The starting design is an antibody Fv directed at a DUF4287 domain-containing protein from Actinomycetes.

Target: MGLNHSEETHKRLVEKVPECTGREMTEWFKLMNDGPSFSRFDDRVRWLSSEYALAHGHATAIVHEYDLVKAHRRMG

Starting design: VH: QVQLVQSGAEVKKPGSSVKVSCKASGYTLINYLVHWVRQAPGQGLEWIGVINMFNGLTAYNQKFKGRATITADKSTSTAYMELSSLRSEDTAVYYCARSPGSPSPNSSFFEVWGQGTLVTVSS VL: QIQLTQSPSSLSASVGDRVTITCSASSSDWPLYWYQQKPGKAPKAWIYKGSNLASGVPSRFSGSGSGTDYTLTISSLQPEDFATYYCQQSDFDNRTFGGGTKVEIK

Computed backbone of the complex, before any changes:
């Protein structure tokens, strides 16, 4: 799944995304939908962090949540 | 319309430092990235670095790492670029630039540019 | 490191001419952008993602290309189009501009 920290740590990072990045998670998902289609998890994280100058933890949390939403849609 | 207004031209001696300011005016506070780009006389464009005005994080072109320092003051919507240990080849027009606002994946496409600040380094 | 090679470095053309300039990028994974710059002025955003015109850019301009080879074309050159055009591409570490193509009146 590309995460290298605990689920508790991930949950805290997700909760802090709006406060720490200035954008709600759904706004980040829209940017990822319109952004480049890197296949590797790590490349998507690097893209967000380099393109928007985000802390690695927040970029990682955003990409992970995005991938979960996309996986859920394919199964629905 | 959004404008980026930069500080005035500077003449500096080799070995000194310069600090250029870039203030956003007009309506757009959703664009947090400010890039710095320079252009030596008769030459092309060269990216220096970026700051995220919201979180204060920076990234630099490796060429300028150790000499360039980009900072921000969110309360005044102003970014700063300081270049130290100046040499004659640092003579250039220094621009600040911003990517488009949300919702765009084109944060490296610079749609708004400051007017430029000429920095002349002469002995 | 990204390398961008623009050609030609300069050209002379008459009003009404069709003008094509090229940019060869070292990476196919990243979007390519174009800027127009007139003497003494800051660059202006011109074309994004290879083919999309920025707001206010006349329809005589077009961009094309995929992979590593991109072109900017002016179908019928106008007096206000004499300028230097730069391509630009990012990667994870850098934002790189091409060397520029100066379009001059003949």
């Amino acid at each position: 799944m590309g995460l290298n920290h605990s689920e508790e740590t991930h949950k805290r990072l997700v909760e802090k995304v709006p406060e720490c990045t200035g954008r709600e998670m759904t706004e980040w998902f829209k940017l990822m939908n319109d952004g480049p289609s890197f296949s590797r998890f790590d490349d998507r994280v690097r893209w967000l962090s380099s393109e928007y100058a985000l802390a690695h933890g927040h970029a990682t949390a955003i990409v992970h949540e995005y991938d979960l939403v996309k996986a859920h849609r394919r199964m629905g | 319309q959004v404008q980026l207004v930069q500080s005035g031209a500077e003449v500096k001696k080799p070995g000194s430092s310069v600090k250029v300011s870039c203030k956003a005016s007009g309506y757009t506070l959703i664009n947090y990235l400010v890039h710095w780009v320079r252009q030596a006389p008769g030459q092309g464009l060269e990216w220096i670095g970026v700051i995220n005005m919201f979180n204060g994080l920076t990234a630099y072109n490796q060429k300028f790492k150790g000499r360039a320092t980009i900072t921000a003051d969110k309360s005044t919507s102003t970014a700063y670029m300081e270049l130290s240990s100046l040499r004659s080849e640092d003579t250039a027009v220094y621009y600040c630039a911003r990517s488009p606002g949300s919702p765009s994946p084109n944060s490296s496409f610079f749609e708004v540019w400051g007017q430029g600040t000429l920095v002349t380094v002469s002995s | 490191q990204i390398q961008l090679t623009q050609s030609p470095s300069s050209l002379s053309a008459s009003v009404g001419d069709r003008v094509t300039i090229t940019c060869s990028a070292s990476s196919s994974d990243w979007p390519l952008y174009w800027y127009q710059q007139k003497p003494g002025k800051a660059p202006k955003a011109w074309i994004y993602k290879g083919s999309n015109l920025a707001s206010g850019v006349p329809s005589r301009f077009s961009g094309s290309g995929s992979g590593t080879d991109y072109t900017l074309t002016i179908s019928s050159l106008q007096p206000e189009d004499f300028a230097t055009y730069y391509c630009q591409q990012s990667d994870f570490d850098n934002r790189t501009f091409g060397g520029g193509t100066k379009v001059e009146i003949k």

Every structure here is predicted, and every binding verdict is computed from those structures rather than measured. Numbering runs sequentially along each chain. Binder residues are marked heavy or light; all others are the target's.

Heavy CDR2 lies against Glu19 through Gly22 and Tyr52 through Ala55, while heavy CDR3 reaches Asp34, Gly35, Trp47, Glu51 and Tyr52. Light Trp30 and light Phe92 cover the patch around Trp47. Each round is compared with the parent sequence, the best design so far.

Q: Heavy Phe54 covers Glu19 through Gly22, heavy Asn55 hydrogen-bonds to Ala53's backbone, heavy Ser102 grazes Arg23, and light Arg95 bonds to Ser50's backbone. Is combining heavy Phe54Ala, Asn55Gly and Ser102Pro with light Arg95Lys an upgrade or a downgrade?

A: A large predicted upgrade, and the new parent sequence. Heavy Pro102 bonds through its backbone to Arg23 and nestles among Arg23, Glu27, Trp28, Leu31 and Tyr52. Light Lys95 forms a salt bridge with Glu51. These gains probably outweigh the contacts lost at heavy 54 and 55, though no substitution is tested alone.

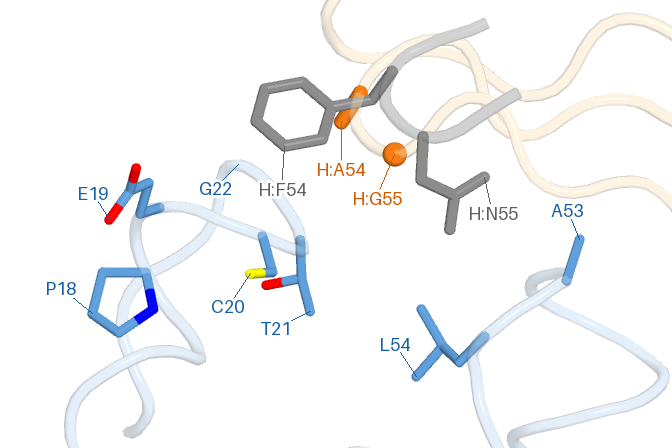
Heavy Phe54Ala and Asn55Gly near Glu19 through Gly22 and Ala53, with old side chains gray, new ones orange and target residues blue. Each close-up shows one of several predicted models, with close polar atoms joined by dashes; only those that persist from model to model count as bonds in the text.

Q: Light Asp29 skims Pro36, and light Asp91 skims Glu51. With light Asp29Thr and Asp91Lys, is binding predicted to be tighter or looser?

A: Much looser, with no reliable pose. Both substitutions make the light chain more positive, but such faint original contacts do not explain the loss.

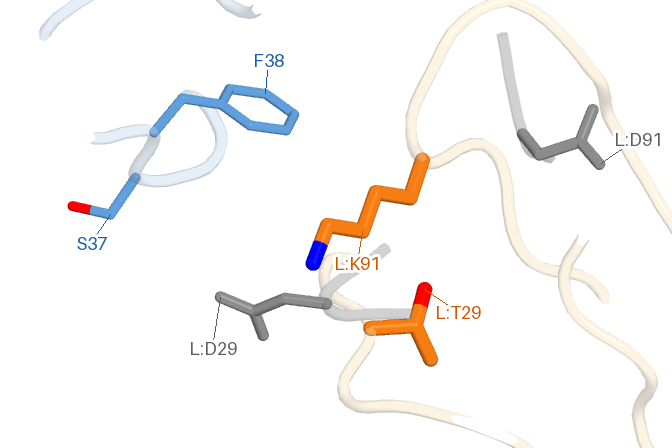
Light Asp91Lys and Asp29Thr, shown with Ser37 and Phe38.

Q: Heavy Pro102 occupies the pocket by Trp28, while heavy Thr58, light Asp29 and light Ser90 brush Ala53, Pro36 and Glu51, respectively. Up, down or flat: where do heavy Thr58Trp and Pro102Lys plus light Asp29Phe and Ser90His send predicted binding?

A: Sharply down, leaving the pose uncertain. A long, charged lysine may suit the partly hydrophobic pocket poorly, although the other substitutions could contribute.

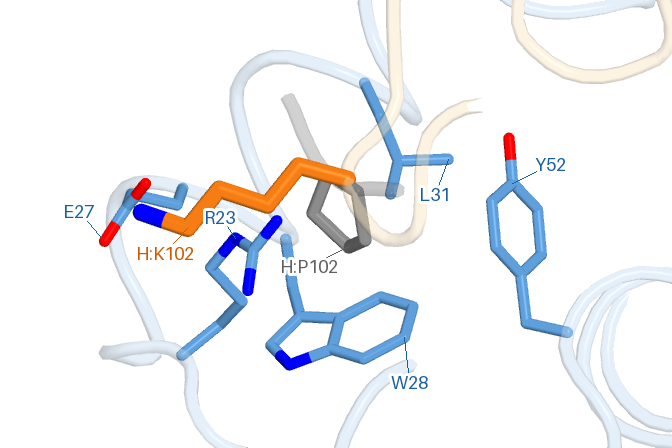
Heavy Pro102Lys laid onto the parent's pose, among Arg23, Trp28 and Leu31.

Q: Heavy Ala54 touches Thr21. Does heavy Ala54Phe belong under stronger binder, weaker binder or no change?

A: Stronger binder, by prediction, and it is carried forward. The ring spans Cys20, Thr21 and Gly22, probably burying surface that a methyl group cannot reach.

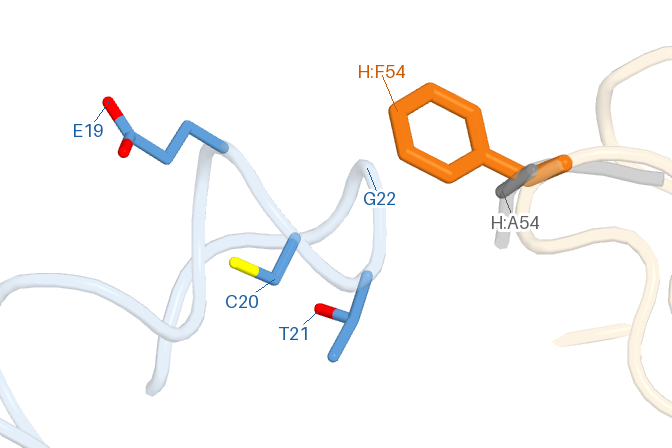
Heavy Ala54Phe beside Glu19 through Gly22.

Q: Heavy Leu33 rests against Tyr52. Is heavy Leu33Tyr an upgrade or a downgrade?

A: A large computed downgrade, without a dependable pose. The space beside Tyr52 likely accommodates leucine but not a longer, rigid phenol.

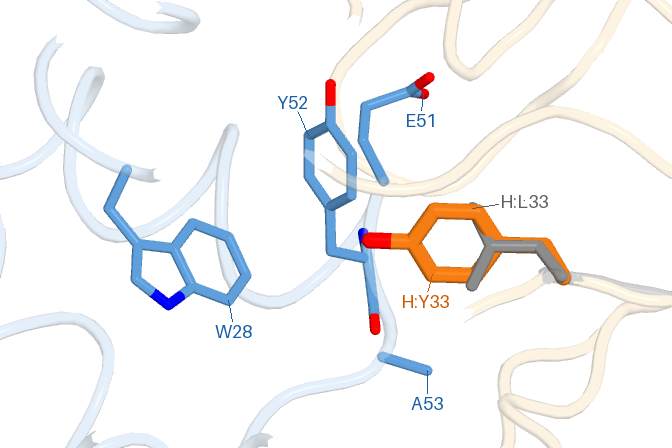
Heavy Leu33Tyr laid onto the parent's pose, near Trp28 and Tyr52.

Q: Heavy Pro102 contacts Arg23, Glu27, Trp28, Leu31 and Tyr52. Should the heavy Pro102Trp variant bind more tightly or more loosely?

A: Far more loosely, in the model. Tryptophan retains only packing against Arg23, and heavy Asn31 loses its backbone bond to that residue. The pocket appears to favor compact proline, whose ring may also brace the loop.

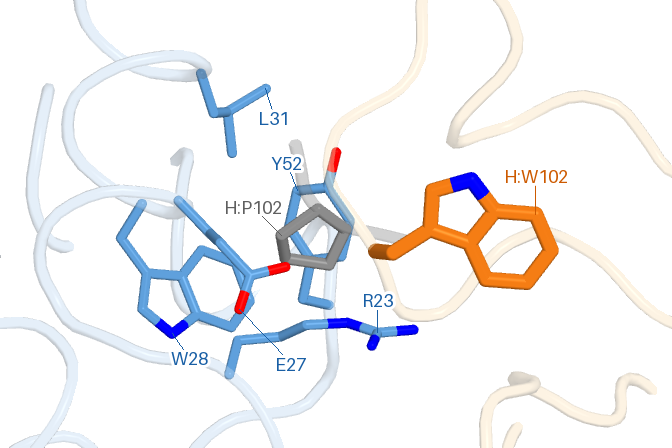
Heavy Pro102Trp with Arg23, Glu27, Trp28, Leu31 and Tyr52.

Q: Heavy Gly55 has no steady contact; heavy Ser107 hydrogen-bonds to Glu51 and lies against it and Tyr52. Do heavy Gly55Asn and Ser107Ala move predicted binding up, down or neither?

A: Up, and both join the parent sequence. Heavy Asn55 regains its bond to Ala53's backbone, heavy Ala107 keeps the packing without the hydrogen bond, and heavy Pro105 adds contacts with Leu31 and Tyr52. Either the restored bond or a better-seated loop could account for the gain.

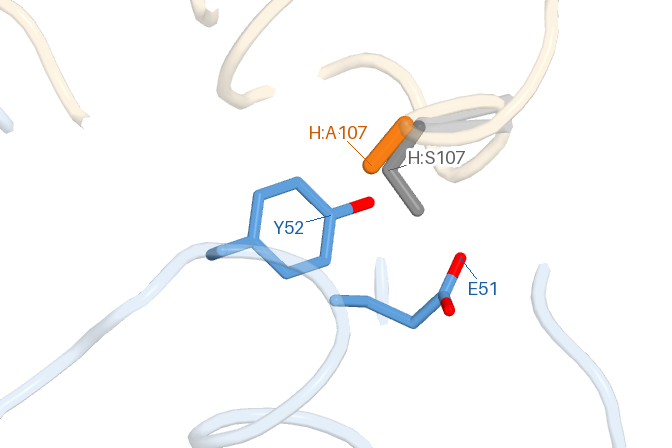
Heavy Ser107Ala beside Glu51 and Tyr52.

Q: Heavy Leu57 touches Ala55, and heavy Ser104 bonds through its backbone to Tyr52. Which bin fits heavy Leu57Tyr with Ser104Leu: stronger, weaker or unchanged?

A: Weaker, as modelled. Heavy Tyr57 spreads over Ala53 through Ala55 and heavy Leu104 keeps the backbone bond, but heavy Pro102 loses Glu27 and Leu31. The added bulk may shift heavy CDR3 in its pocket.

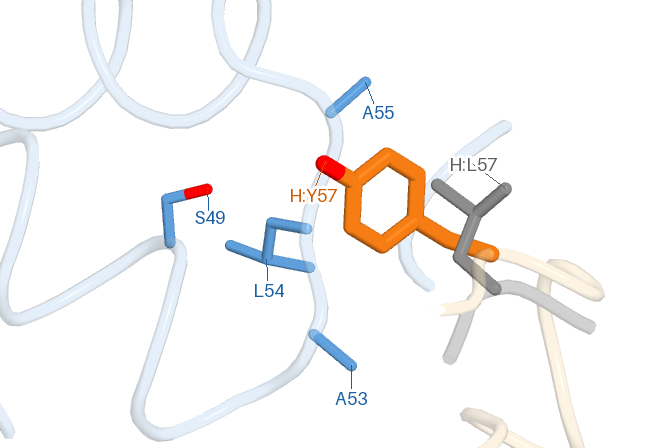
Heavy Leu57Tyr near Ala53, Leu54 and Ala55.

Q: Heavy Asn52 bonds to Tyr52's backbone, heavy Pro102 fills its pocket, heavy Pro105 meets Leu31, Asp34, Gly35 and Tyr52, and light Trp30 covers Phe38, Trp47 and Glu51. Are heavy Asn52Thr, Pro102Asn and Pro105Ala with light Trp30Ile an upgrade or a downgrade?

A: A steep predicted downgrade, and no trustworthy pose emerges. Removing both prolines plausibly loosens the loop while isoleucine offers less surface than tryptophan, but the effects cannot be separated.

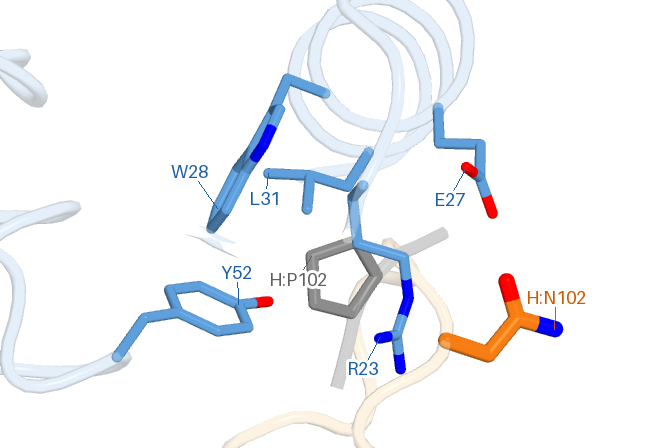
Heavy Pro102Asn laid onto the parent's pose, among Arg23, Trp28 and Tyr52.

Q: Heavy Ala107 sits against Glu51 and Tyr52, and light Lys95 pairs with Glu51. Do heavy Ala107His and light Lys95Arg tighten or loosen predicted binding?

A: They loosen it greatly, and the pose is unresolved. Histidine may crowd a site that accepts alanine or serine. Arginine keeps the charge, but did not form the salt bridge in the starting design.

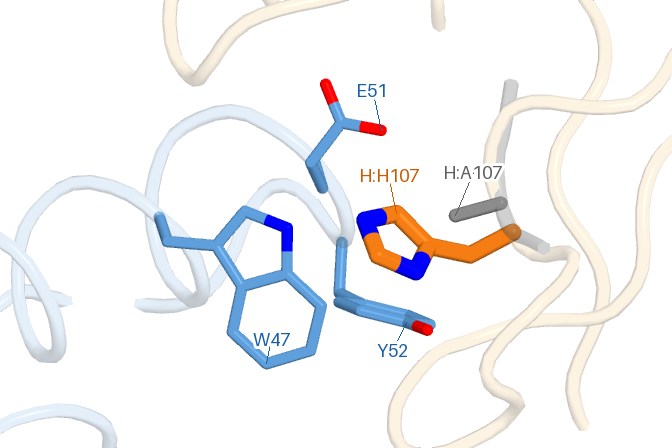
Heavy Ala107His laid onto the parent's pose, near Trp47, Glu51 and Tyr52.

Q: Heavy Asn31 hydrogen-bonds to Arg23, heavy Phe54 covers Glu19 through Gly22, heavy Leu57 touches Ala55, and heavy Gly101 grazes Arg23 and Tyr52. Up, down or flat for heavy Asn31Asp, Phe54Thr, Leu57Val and Gly101Trp?

A: Predicted binding goes down. Despite its complementary charge, heavy Asp31 does not hold Arg23. Heavy Thr54 and heavy Trp101 make only glancing contact, and heavy Pro102 loses its Arg23 bond and some packing. Heavy Val57 reaches Ala53 through Ala55, apparently too little compensation.

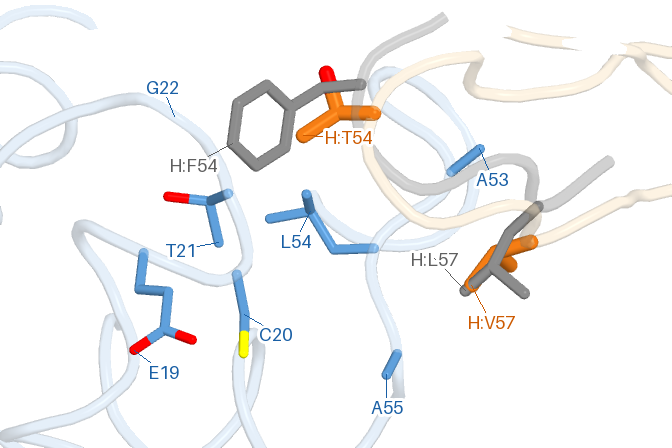
Heavy Phe54Thr and Leu57Val with Glu19 through Gly22 and Ala53 through Ala55.

Q: Heavy Phe54 covers the Thr21 patch, heavy Pro103 touches Glu27 and Lys30, and heavy Asn55 and heavy Ser108 bond to Ala53 and Glu51, respectively. Do heavy Phe54Met, Asn55Phe, Pro103Tyr and Ser108Asn make a stronger binder, a weaker one or no change?

A: A much weaker one is predicted, with no settled pose. Phenylalanine cannot supply asparagine's side-chain hydrogen bond, and losing proline may relax the loop, though no single cause is isolated.

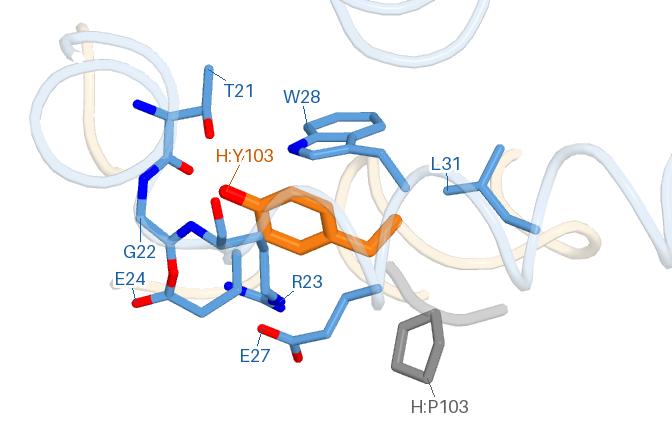
Heavy Pro103Tyr laid onto the parent's pose, near Arg23, Glu27 and Leu31.

Q: Heavy Phe54 lies over Glu19 through Gly22, and heavy Leu57 against Ala55. Is heavy Phe54Tyr with Leu57Asn an upgrade or a downgrade?

A: Neither; the prediction is a sideways move, so the parent sequence stays. Heavy Tyr54 keeps the ring's packing and bonds to Glu19's backbone, while heavy Asn57 leaves Ala55 and bonds to Ala53's backbone. The new hydrogen bonds may only repay the cost of removing water from polar groups.

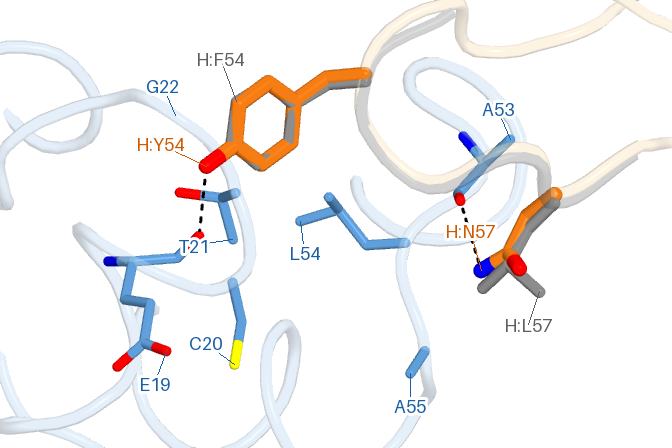
Heavy Phe54Tyr and Leu57Asn with Glu19 through Gly22 and Ala53 through Ala55.

Q: Heavy Leu33 touches Tyr52, and heavy Pro105 meets Leu31, Asp34, Gly35 and Tyr52. With heavy Leu33Ile and Pro105Gly, is binding expected to be tighter or looser?

A: Looser. Heavy Ile33 still touches Tyr52, but heavy Gly105 makes only a backbone bond to Asp34, and heavy Pro102 loses Tyr52. Lost packing and added flexibility probably outweigh a new salt bridge from light Lys49 to Asp34.

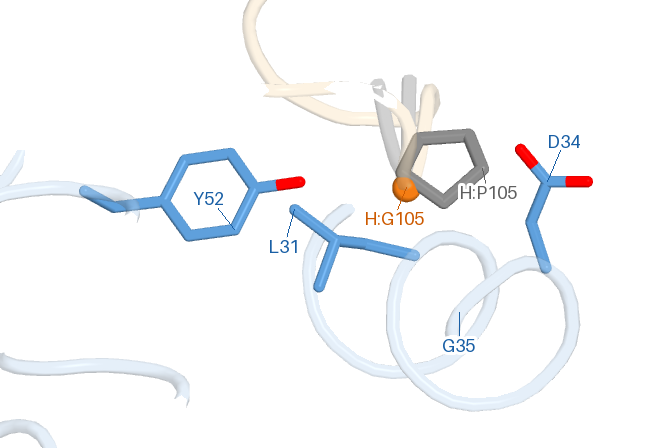
Heavy Pro105Gly among Leu31, Asp34, Gly35 and Tyr52.

Q: Heavy Ser104 bonds to Tyr52, and light Trp30 covers Phe38, Trp47 and Glu51. Light Ser90 brushes Glu51, which pairs with light Lys95. Up, down or flat for heavy Ser104Leu plus light Trp30Ile, Ser90Lys and Lys95Tyr?

A: Far down in predicted binding. Light Lys90 takes over the salt bridge and heavy Leu104 keeps its backbone bond. However, light Ile30 touches only Trp47, light Tyr95 hardly engages, and heavy CDR3 loses contacts with Glu27 and Lys30. Relocating the charge seemingly cannot offset the lost packing.

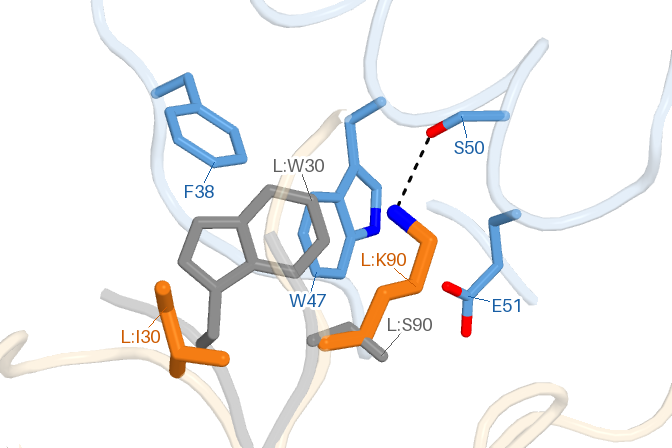
Light Ser90Lys and Trp30Ile with Phe38, Trp47, Ser50 and Glu51.

The best design overall differs from the start by heavy Ser102Pro, heavy Ser107Ala and light Arg95Lys, and is predicted to bind far better.

Final design: VH: QVQLVQSGAEVKKPGSSVKVSCKASGYTLINYLVHWVRQAPGQGLEWIGVINMFNGLTAYNQKFKGRATITADKSTSTAYMELSSLRSEDTAVYYCARSPGPPSPNASFFEVWGQGTLVTVSS VL: QIQLTQSPSSLSASVGDRVTITCSASSSDWPLYWYQQKPGKAPKAWIYKGSNLASGVPSRFSGSGSGTDYTLTISSLQPEDFATYYCQQSDFDNKTFGGGTKVEIK

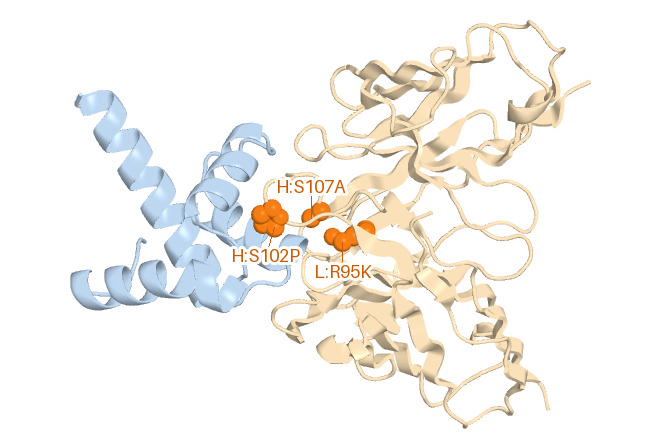
The final complex, with the target pale blue, the binder pale orange and side chains that differ from the start as orange spheres.

For this target, the predictions favor a compact, stiff heavy CDR3, with proline at heavy 102 in the Trp28 pocket, prolines at heavy 103 and 105 alongside, and a small residue at heavy 107. They favor an aromatic ring at heavy 54, leucine at heavy 33, and asparagines at heavy 31, 52 and 55 to hydrogen-bond with Arg23 and the backbone of Tyr52 and Ala53. Aromatics at light 30 and 92 cover Trp47, and lysine at light 95 pairs with Glu51.

Only heavy 33, 54 and 102 are tested singly, so the other preferences are less certain. The predictions argue against bulky rings at heavy 33 and 102 and, more tentatively, against a large residue at heavy 107, glycine at heavy 105, or any added contact that unseats heavy Pro102.